# Reading a minibinder's interface with a Globodera SPRY domain

The starting design is a 73-residue minibinder that rests its strands and neighbouring loops against a B30.2/SPRY domain-containing protein from Globodera. The site is built mostly from target loops and is rich in aromatic side chains. All structures here are predicted, and every binding outcome is computed from them rather than measured.

Target sequence: MSISSKSTNKEGILADQVSIDQFLRLQTAISELEHKQKNDQEELLRKMVAELEEQKLSNVNKFAELEQQNALQETVVKMEKYQKEQQQNIVDLQKTVGALKELDYGIFYYEITIVEQGKYFLLIGLATKQMPLDDWVGYYEGTYAYANWGHFWGHEVDGCSRTTSGRRPYIERQPKFGVRDVIGCGVNLATRQIIYTKNGQRLETAGLCVDFGAHLFPCVTMDGKIEANFGPNFKFNIADGI

Starting binder: MITVADLNNDDYVIVEVFDATPDIIVTVLRSREDGSKYKVALFDKDEDDPVYMSEDADDDLEYVIDKALRSLQ

Structure prediction before any mutation:
Amino acid sequence: MSISSKSTNKEGILADQVSIDQFLRLQTAISELEHKQKNDQEELLRKMVAELEEQKLSNVNKFAELEQQNALQETVVKMEKYQKEQQQNIVDLQKTVGALKELDYGIFYYEITIVEQGKYFLLIGLATKQMPLDDWVGYYEGTYAYANWGHFWGHEVDGCSRTTSGRRPYIERQPKFGVRDVIGCGVNLATRQIIYTKNGQRLETAGLCVDFGAHLFPCVTMDGKIEANFGPNFKFNIADGI
Amino acid sequence: MITVADLNNDDYVIVEVFDATPDIIVTVLRSREDGSKYKVALFDKDEDDPVYMSEDADDDLEYVIDKALRSLQ
Repeated sequence: MSISSKSTNKEGILADQVSIDQFLRLQTAISELEHKQKNDQEELLRKMVAELEEQKLSNVNKFAELEQQNALQETVVKMEKYQKEQQQNIVDLQKTVGALKELDYGIFYYEITIVEQGKYFLLIGLATKQMPLDDWVGYYEGTYAYANWGHFWGHEVDGCSRTTSGRRPYIERQPKFGVRDVIGCGVNLATRQIIYTKNGQRLETAGLCVDFGAHLFPCVTMDGKIEANFGPNFKFNIADGI
Repeated sequence: MITVADLNNDDYVIVEVFDATPDIIVTVLRSREDGSKYKVALFDKDEDDPVYMSEDADDDLEYVIDKALRSLQ
């Protein structure tokens, strides 16, 4: 009986013109009408309270949805900023790789100066066009990178280590690098041997070859700030890499 | 500030790094002393230091990762 009902005004009573018996029947009828009116009003109030409670719950649910949407919006804005910064870095590297191809047919090589240290990591290496922008160079299949914590990622060779998932090979105990370091990465086109350098010093990469005929591009995965150098003046003597 | 790279040291090696969410990076560390034991660190892109670091190394990697991720809820 929570469904709404309403009562209206009742008509007047003719008490002065009736017998005592008729007067008592009218008083009973009035009492019954007053009781009905009170019950109808109480039922209406219960229905209105139920409707308000339903509206409050609906509003609470809408508010919770809005809060979640706002949190998602903030996350999307942060992701767009990060992605835009990464996209610009990739575009800058791609433009300069084209220039280097015209100048050095024996080797692909570039250097990265670490300007600001990010919160996480730096991966400097070579990627394929198939690698998504939100993937990490060296972790994605067919890509190779030197990590700032001293790993060479992506090189499947005897004695390499593997991720806990077993999917990606790495070689540990390489030099760490950070702010003000200059890191080089390249490929000898004749031998397909990868080249890593730190501050002009070639690191041991014997037997570390990239896939023959693969289209590899300079790629940096990072959350800091870097400056790219595609030459002609390098800290590393590029003739030593040919 | 403690970075991901700082966690690769004489006692622990980084063996996996991945995004749990767009803002949270999970770093899995393996003990060099006991190669069956793992720790996990969580980094938030908005914080300078890890928001979680395992207290003890444990051989149940899924448990260690799950415990770390639950600490953020």

The binder's first strand lays I14 and V17 against target W149, with V17 also reaching W136, while binder E16 hydrogen bonds to target T164 and S165. Binder N8 bonds to the backbone of target W149, and binder V4, I25, F43 and K45 gather around target Y120.

Each step mutates the template, meaning the best design so far, and is judged against it. Mutated positions always belong to the binder.

## 1. D to E at position 46

Binder D46 sits in a loop and only grazes target K78 and K119. Following the mutation, the binder is predicted to bind about as strongly as before, and the template stays. E46 brushes target K119 and Y120, so the longer acid apparently finds no firm partner.

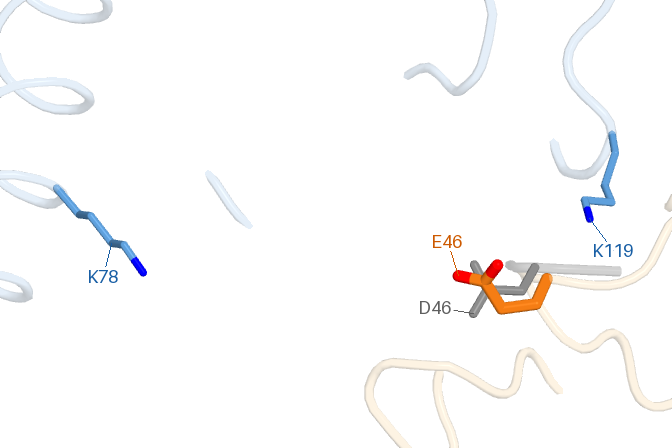
D to E at position 46, with the old side chain in gray, the new one in orange, and target K78 and K119 in blue. Only one of the repeated predictions is pictured each time, with dashes for its possible hydrogen bonds; the description keeps to bonds found in a majority of the models.

## 2. D to K at position 19

Binder D19, on the first strand, makes only faint contact with target W136. Set against the template, the variant's predicted affinity comes out ahead, and it becomes the new template. K19 lies against target W136 and hydrogen bonds to the backbone of target D134. Lysine probably suits this spot because its long stem can cover a ring while its positive tip replaces a negative charge near an acid.

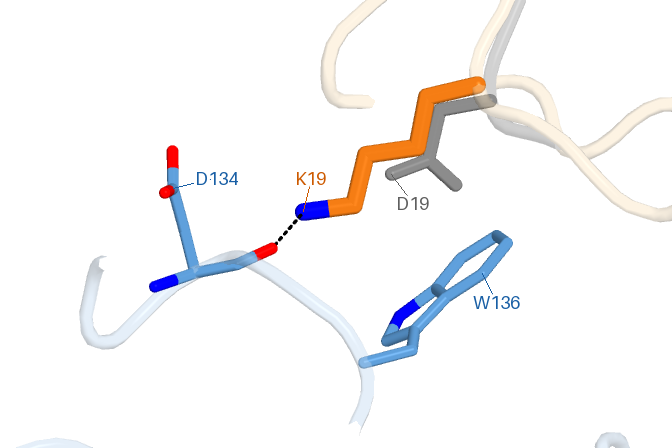
D to K at position 19, beside target D134 and W136.

## 3. V to F at position 17

In the template, first-strand V17 rests on target W136. The mutation renders the modelled binder stickier toward the target and is carried forward. F17 contacts target F121, W136, Y139, W149 and W153. The ring likely fills an aromatic pocket that valine is too small to occupy fully.

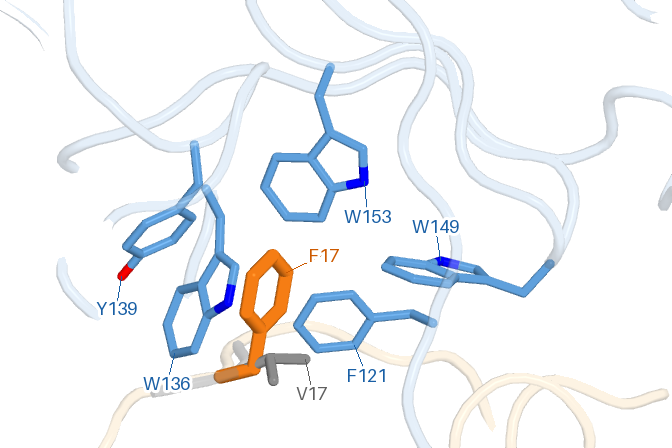
V to F at position 17, among target F121, W136, Y139, W149 and W153.

## 4. K to W at position 19 and E to S at position 47

Binder K19 engages target D134 and W136, while loop residue E47 has a backbone hydrogen bond with target K119. The predicted outcome is a large loss of affinity, and neither mutation is kept. The variant cannot be placed reliably, so its contacts are unknown. Losing the lysine's interactions is a plausible cause, but the two mutations are not separated.

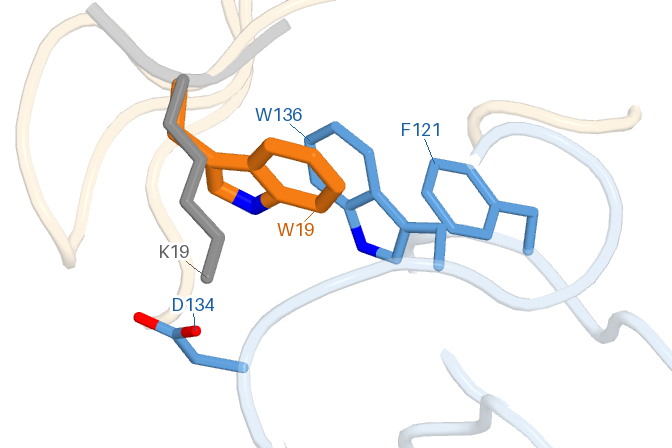
K to W at position 19, with the variant laid onto the earlier pose near target F121, D134 and W136.

## 5. V to F at position 4 and D to E at position 44

Binder V4, in a loop, touches target Y120 and F121. Both it and third-strand D44 make backbone hydrogen bonds with target K119. Relative to the template, the pair is predicted to disfavor complex formation and is dropped.

F4 additionally reaches target W149, and the E44 backbone bonds to target Y120. However, target K119 loses its bonds with binder positions 4, 44 and 45 and its packing with binder M1 and T3. That loosening may explain the result, whichever mutation causes it.

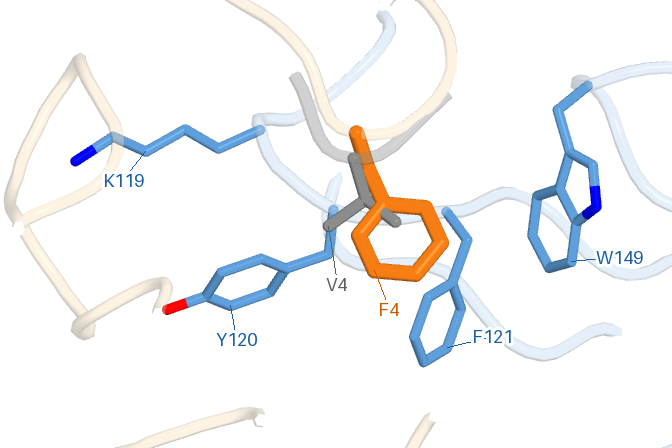
V to F at position 4, with target K119, Y120, F121 and W149.

## 6. F to Y at position 43

Binder F43, on the third strand, leans on target Y120. With tyrosine here, predicted binding is about as strong as before, so the template stands. Y43 keeps the same partner, and binder D44 adds a backbone hydrogen bond to target Y120. The ring seems to do the work, with little help from the hydroxyl.

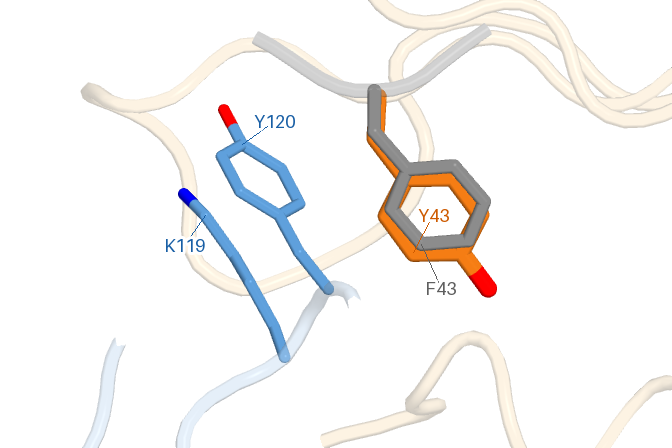
F to Y at position 43, next to target K119 and Y120.

## 7. A to V at position 5 and N to Y at position 8

Binder loop residues A5 and N8 both touch target W149. N8 also hydrogen bonds to that residue's backbone and, through its own backbone, to target K176. The variant's computed affinity comes out far behind, and it is set aside. No trustworthy bound arrangement emerges. Larger side chains may crowd target W149 or sacrifice the asparagine's bond, though neither mutation can be blamed alone.

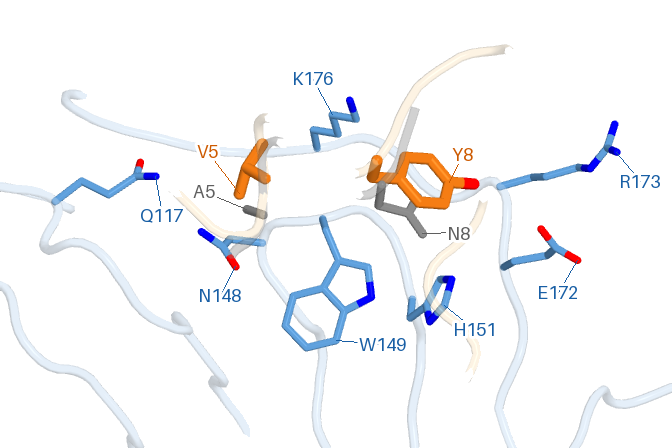
A to V at position 5 and N to Y at position 8, near target residues including N148, W149, H151 and K176.

## 8. D to T at position 44

Binder D44 meets target K119 through a backbone hydrogen bond. Threonine makes the binder less sticky in the prediction, so aspartate stays. T44 keeps that bond and adds another to target Y120, which leaves the loss unexplained by the contacts.

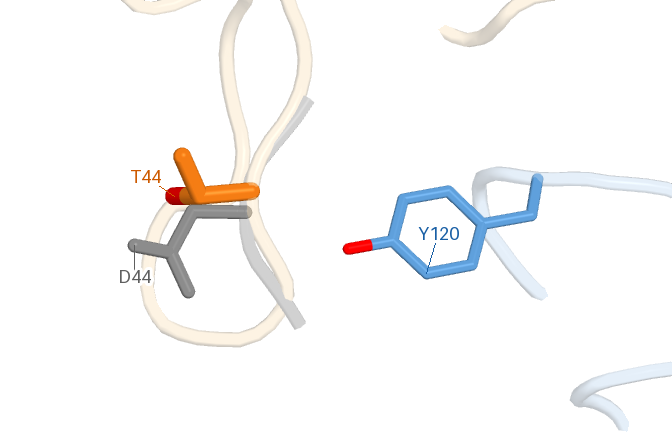
D to T at position 44, beside target Y120.

## 9. E to D at position 16 and T to V at position 27

Binder E16, on the first strand, hydrogen bonds to target Y139, T164 and S165 and touches T163. Binder T27, on the second strand, has no lasting target contact. The prediction is a gain of affinity, and both mutations enter the template.

D16 keeps the same partners, and V27 still makes no steady contact. Binder D44 gains a backbone bond to target Y120, while binder V15 loses one with target T164. A shorter acid may hold the network with less flexibility, or valine may stabilize its strand; this step cannot distinguish the two.

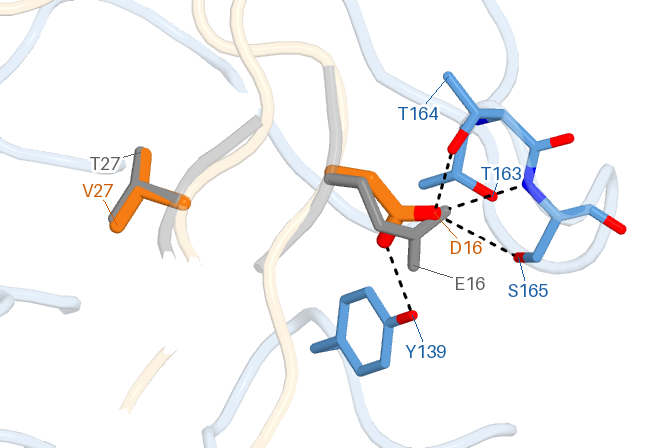
E to D at position 16 and T to V at position 27, with target Y139, T163, T164 and S165.

## 10. F to P at position 17

Binder F17 sits among target F121, W136, Y139, W149 and W153. Proline is expected to disfavor the complex relative to the template and is not adopted. P17 loses target F121 and W149, and binder D16 loses a hydrogen bond to target S165. Proline probably underfills the pocket and, lacking a backbone NH, may also distort the strand.

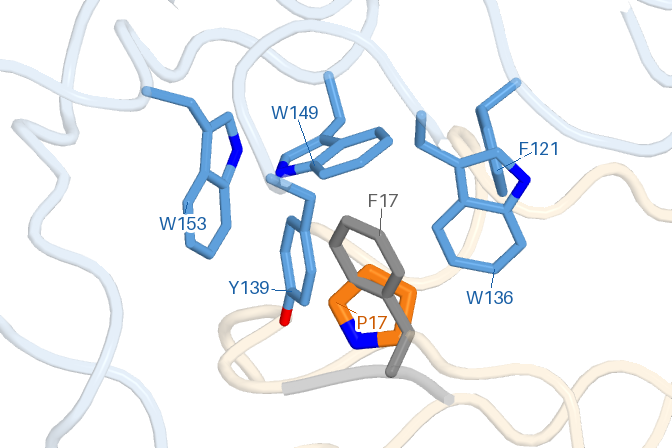
F to P at position 17, among target F121, W136, Y139, W149 and W153.

## 11. E to Q at position 47

Binder E47 bonds to target K119 through its backbone. After the mutation, modelled binding is about as strong as before, and E47 remains. Q47 makes the same bond, suggesting that the charge matters little here.

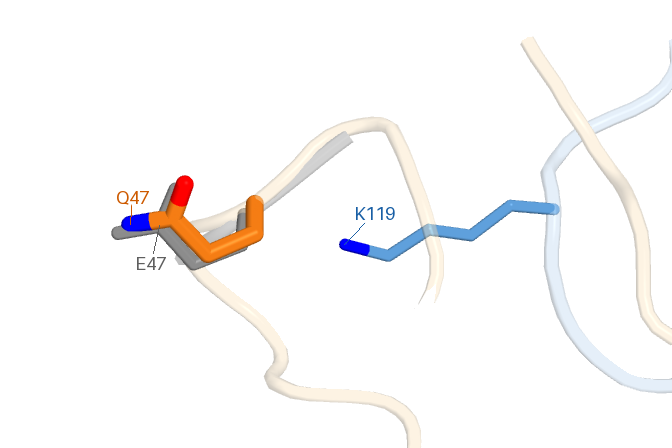
E to Q at position 47, near target K119.

## 12. F to W at position 43

Binder F43 lies against target Y120. The variant's predicted affinity comes out about even with the template, which is retained. W43 touches target K119 as well as Y120, but binder D44 loses its backbone bond to target K119. These changes may offset each other.

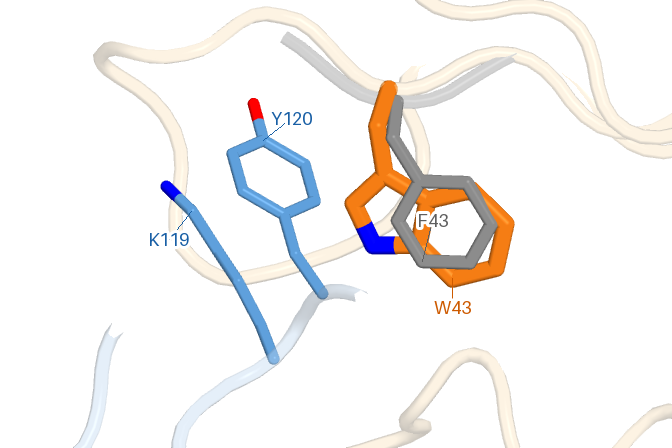
F to W at position 43, with the old binder laid onto the new pose beside target K119 and Y120.

## 13. D to E at position 48

Binder loop residue D48 skims target K119. The mutation leaves the modelled binder about as sticky as before and is not kept. E48 remains peripheral, which likely explains the tolerance. Binder V15 regains its backbone bond with target T164, without evident benefit.

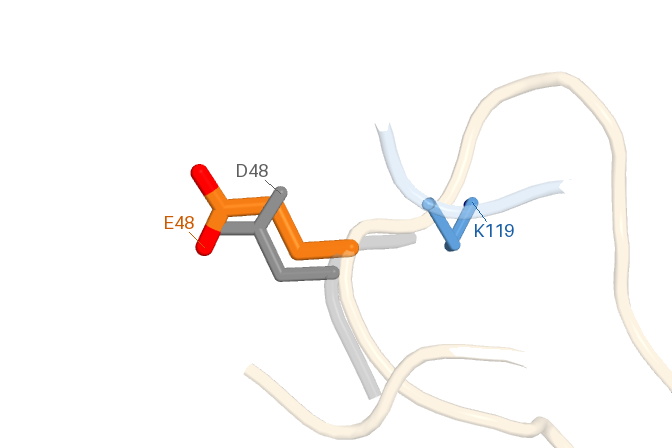
D to E at position 48, near target K119.

## 14. N to H at position 8 and S to Q at position 54

Binder N8 bonds to target W149 and K176, whereas binder loop residue S54 has no persistent target contact. The computed result is a loss of affinity, so the template holds.

H8 touches target W149 and H151 and keeps the K176 bond, but lacks the bond to the W149 backbone. Binder A5 also leaves target W149, and the salt bridge with target E172 passes from binder R32 to R30. Since Q54 makes no steady contact, position 8 is the likelier cause, though it is not isolated.

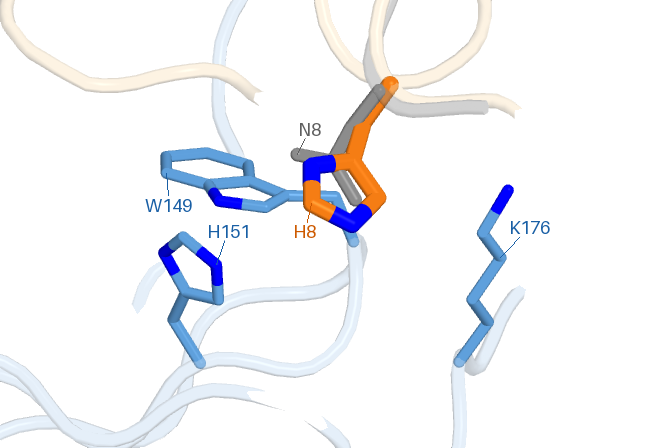
N to H at position 8, with target W149, H151 and K176.

## 15. N to M at position 8 and I to Y at position 25

Binder N8 holds target W149 and K176, and second-strand I25 nestles against target Y120, F121 and W136. Compared with the template, the pair is predicted to disfavor binding heavily and is discarded.

M8 still touches target W149 but no longer bonds to its backbone. Y25 loses target F121, and binder D16 loses a bond to target S165. The missing bonds and a poorer fit at position 25 could both contribute.

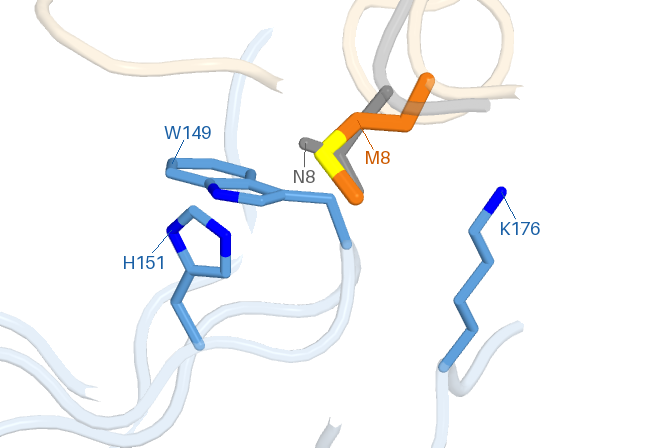
N to M at position 8, with target W149, H151 and K176.

## 16. D to L at position 46

Binder D46 lies just within reach of target K119. With leucine in its place, the binder is predicted to bind about as well as before, and the template is unchanged. L46 is similarly remote, so this loop position seems largely indifferent to an acidic or hydrophobic side chain.

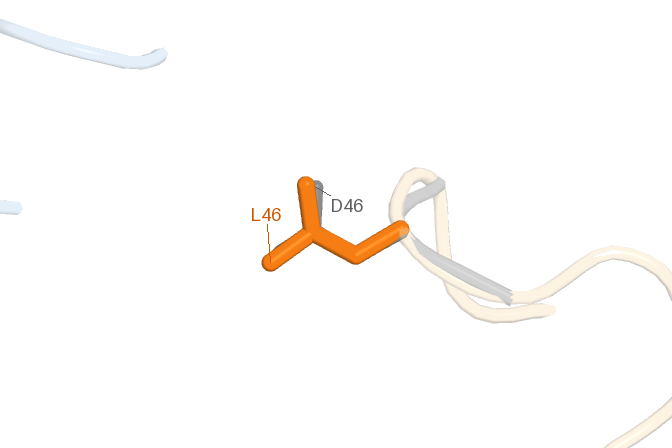
D to L at position 46, with the old binder laid onto the new pose and no target residue close enough to draw.

## What the target wants from a binder

The best design is the template from step 9, whose predicted binding is far better than that of the start. It carries D to K at position 19, V to F at position 17, E to D at position 16 and T to V at position 27.

Final binder: MITVADLNNDDYVIVDFFKATPDIIVVVLRSREDGSKYKVALFDKDEDDPVYMSEDADDDLEYVIDKALRSLQ

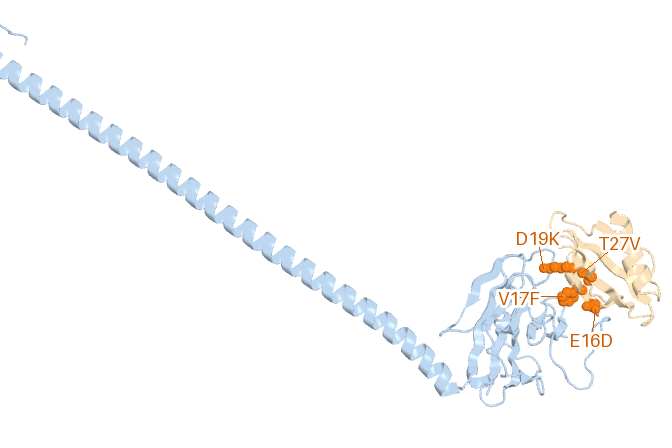
The final complex, with the target in pale blue, the binder in pale orange and side chains that differ from the start as orange spheres.

The predictions favor a first strand with phenylalanine at position 17 for the target's aromatic pocket, lysine at 19 beside target D134 and W136, and an acid at 16 bonding to target Y139, T164 and S165. Aspartate at 16 is supported only together with valine at 27.

They also favor keeping asparagine at binder position 8, compact hydrophobic residues at 4, 5 and 25, and the backbone bonds around target K119 and Y120, although this evidence comes from paired mutations. Position 44 does best as aspartate. Position 43 accepts phenylalanine, tyrosine or tryptophan, and the single mutations at 46 to 48 make little difference.

The predictions argue against proline at 17, threonine at 44, and combinations that put bulkier side chains at 4, 5, 8, 19 or 25. Added size appears to pay where there is a pocket to fill and the existing hydrogen bonds survive.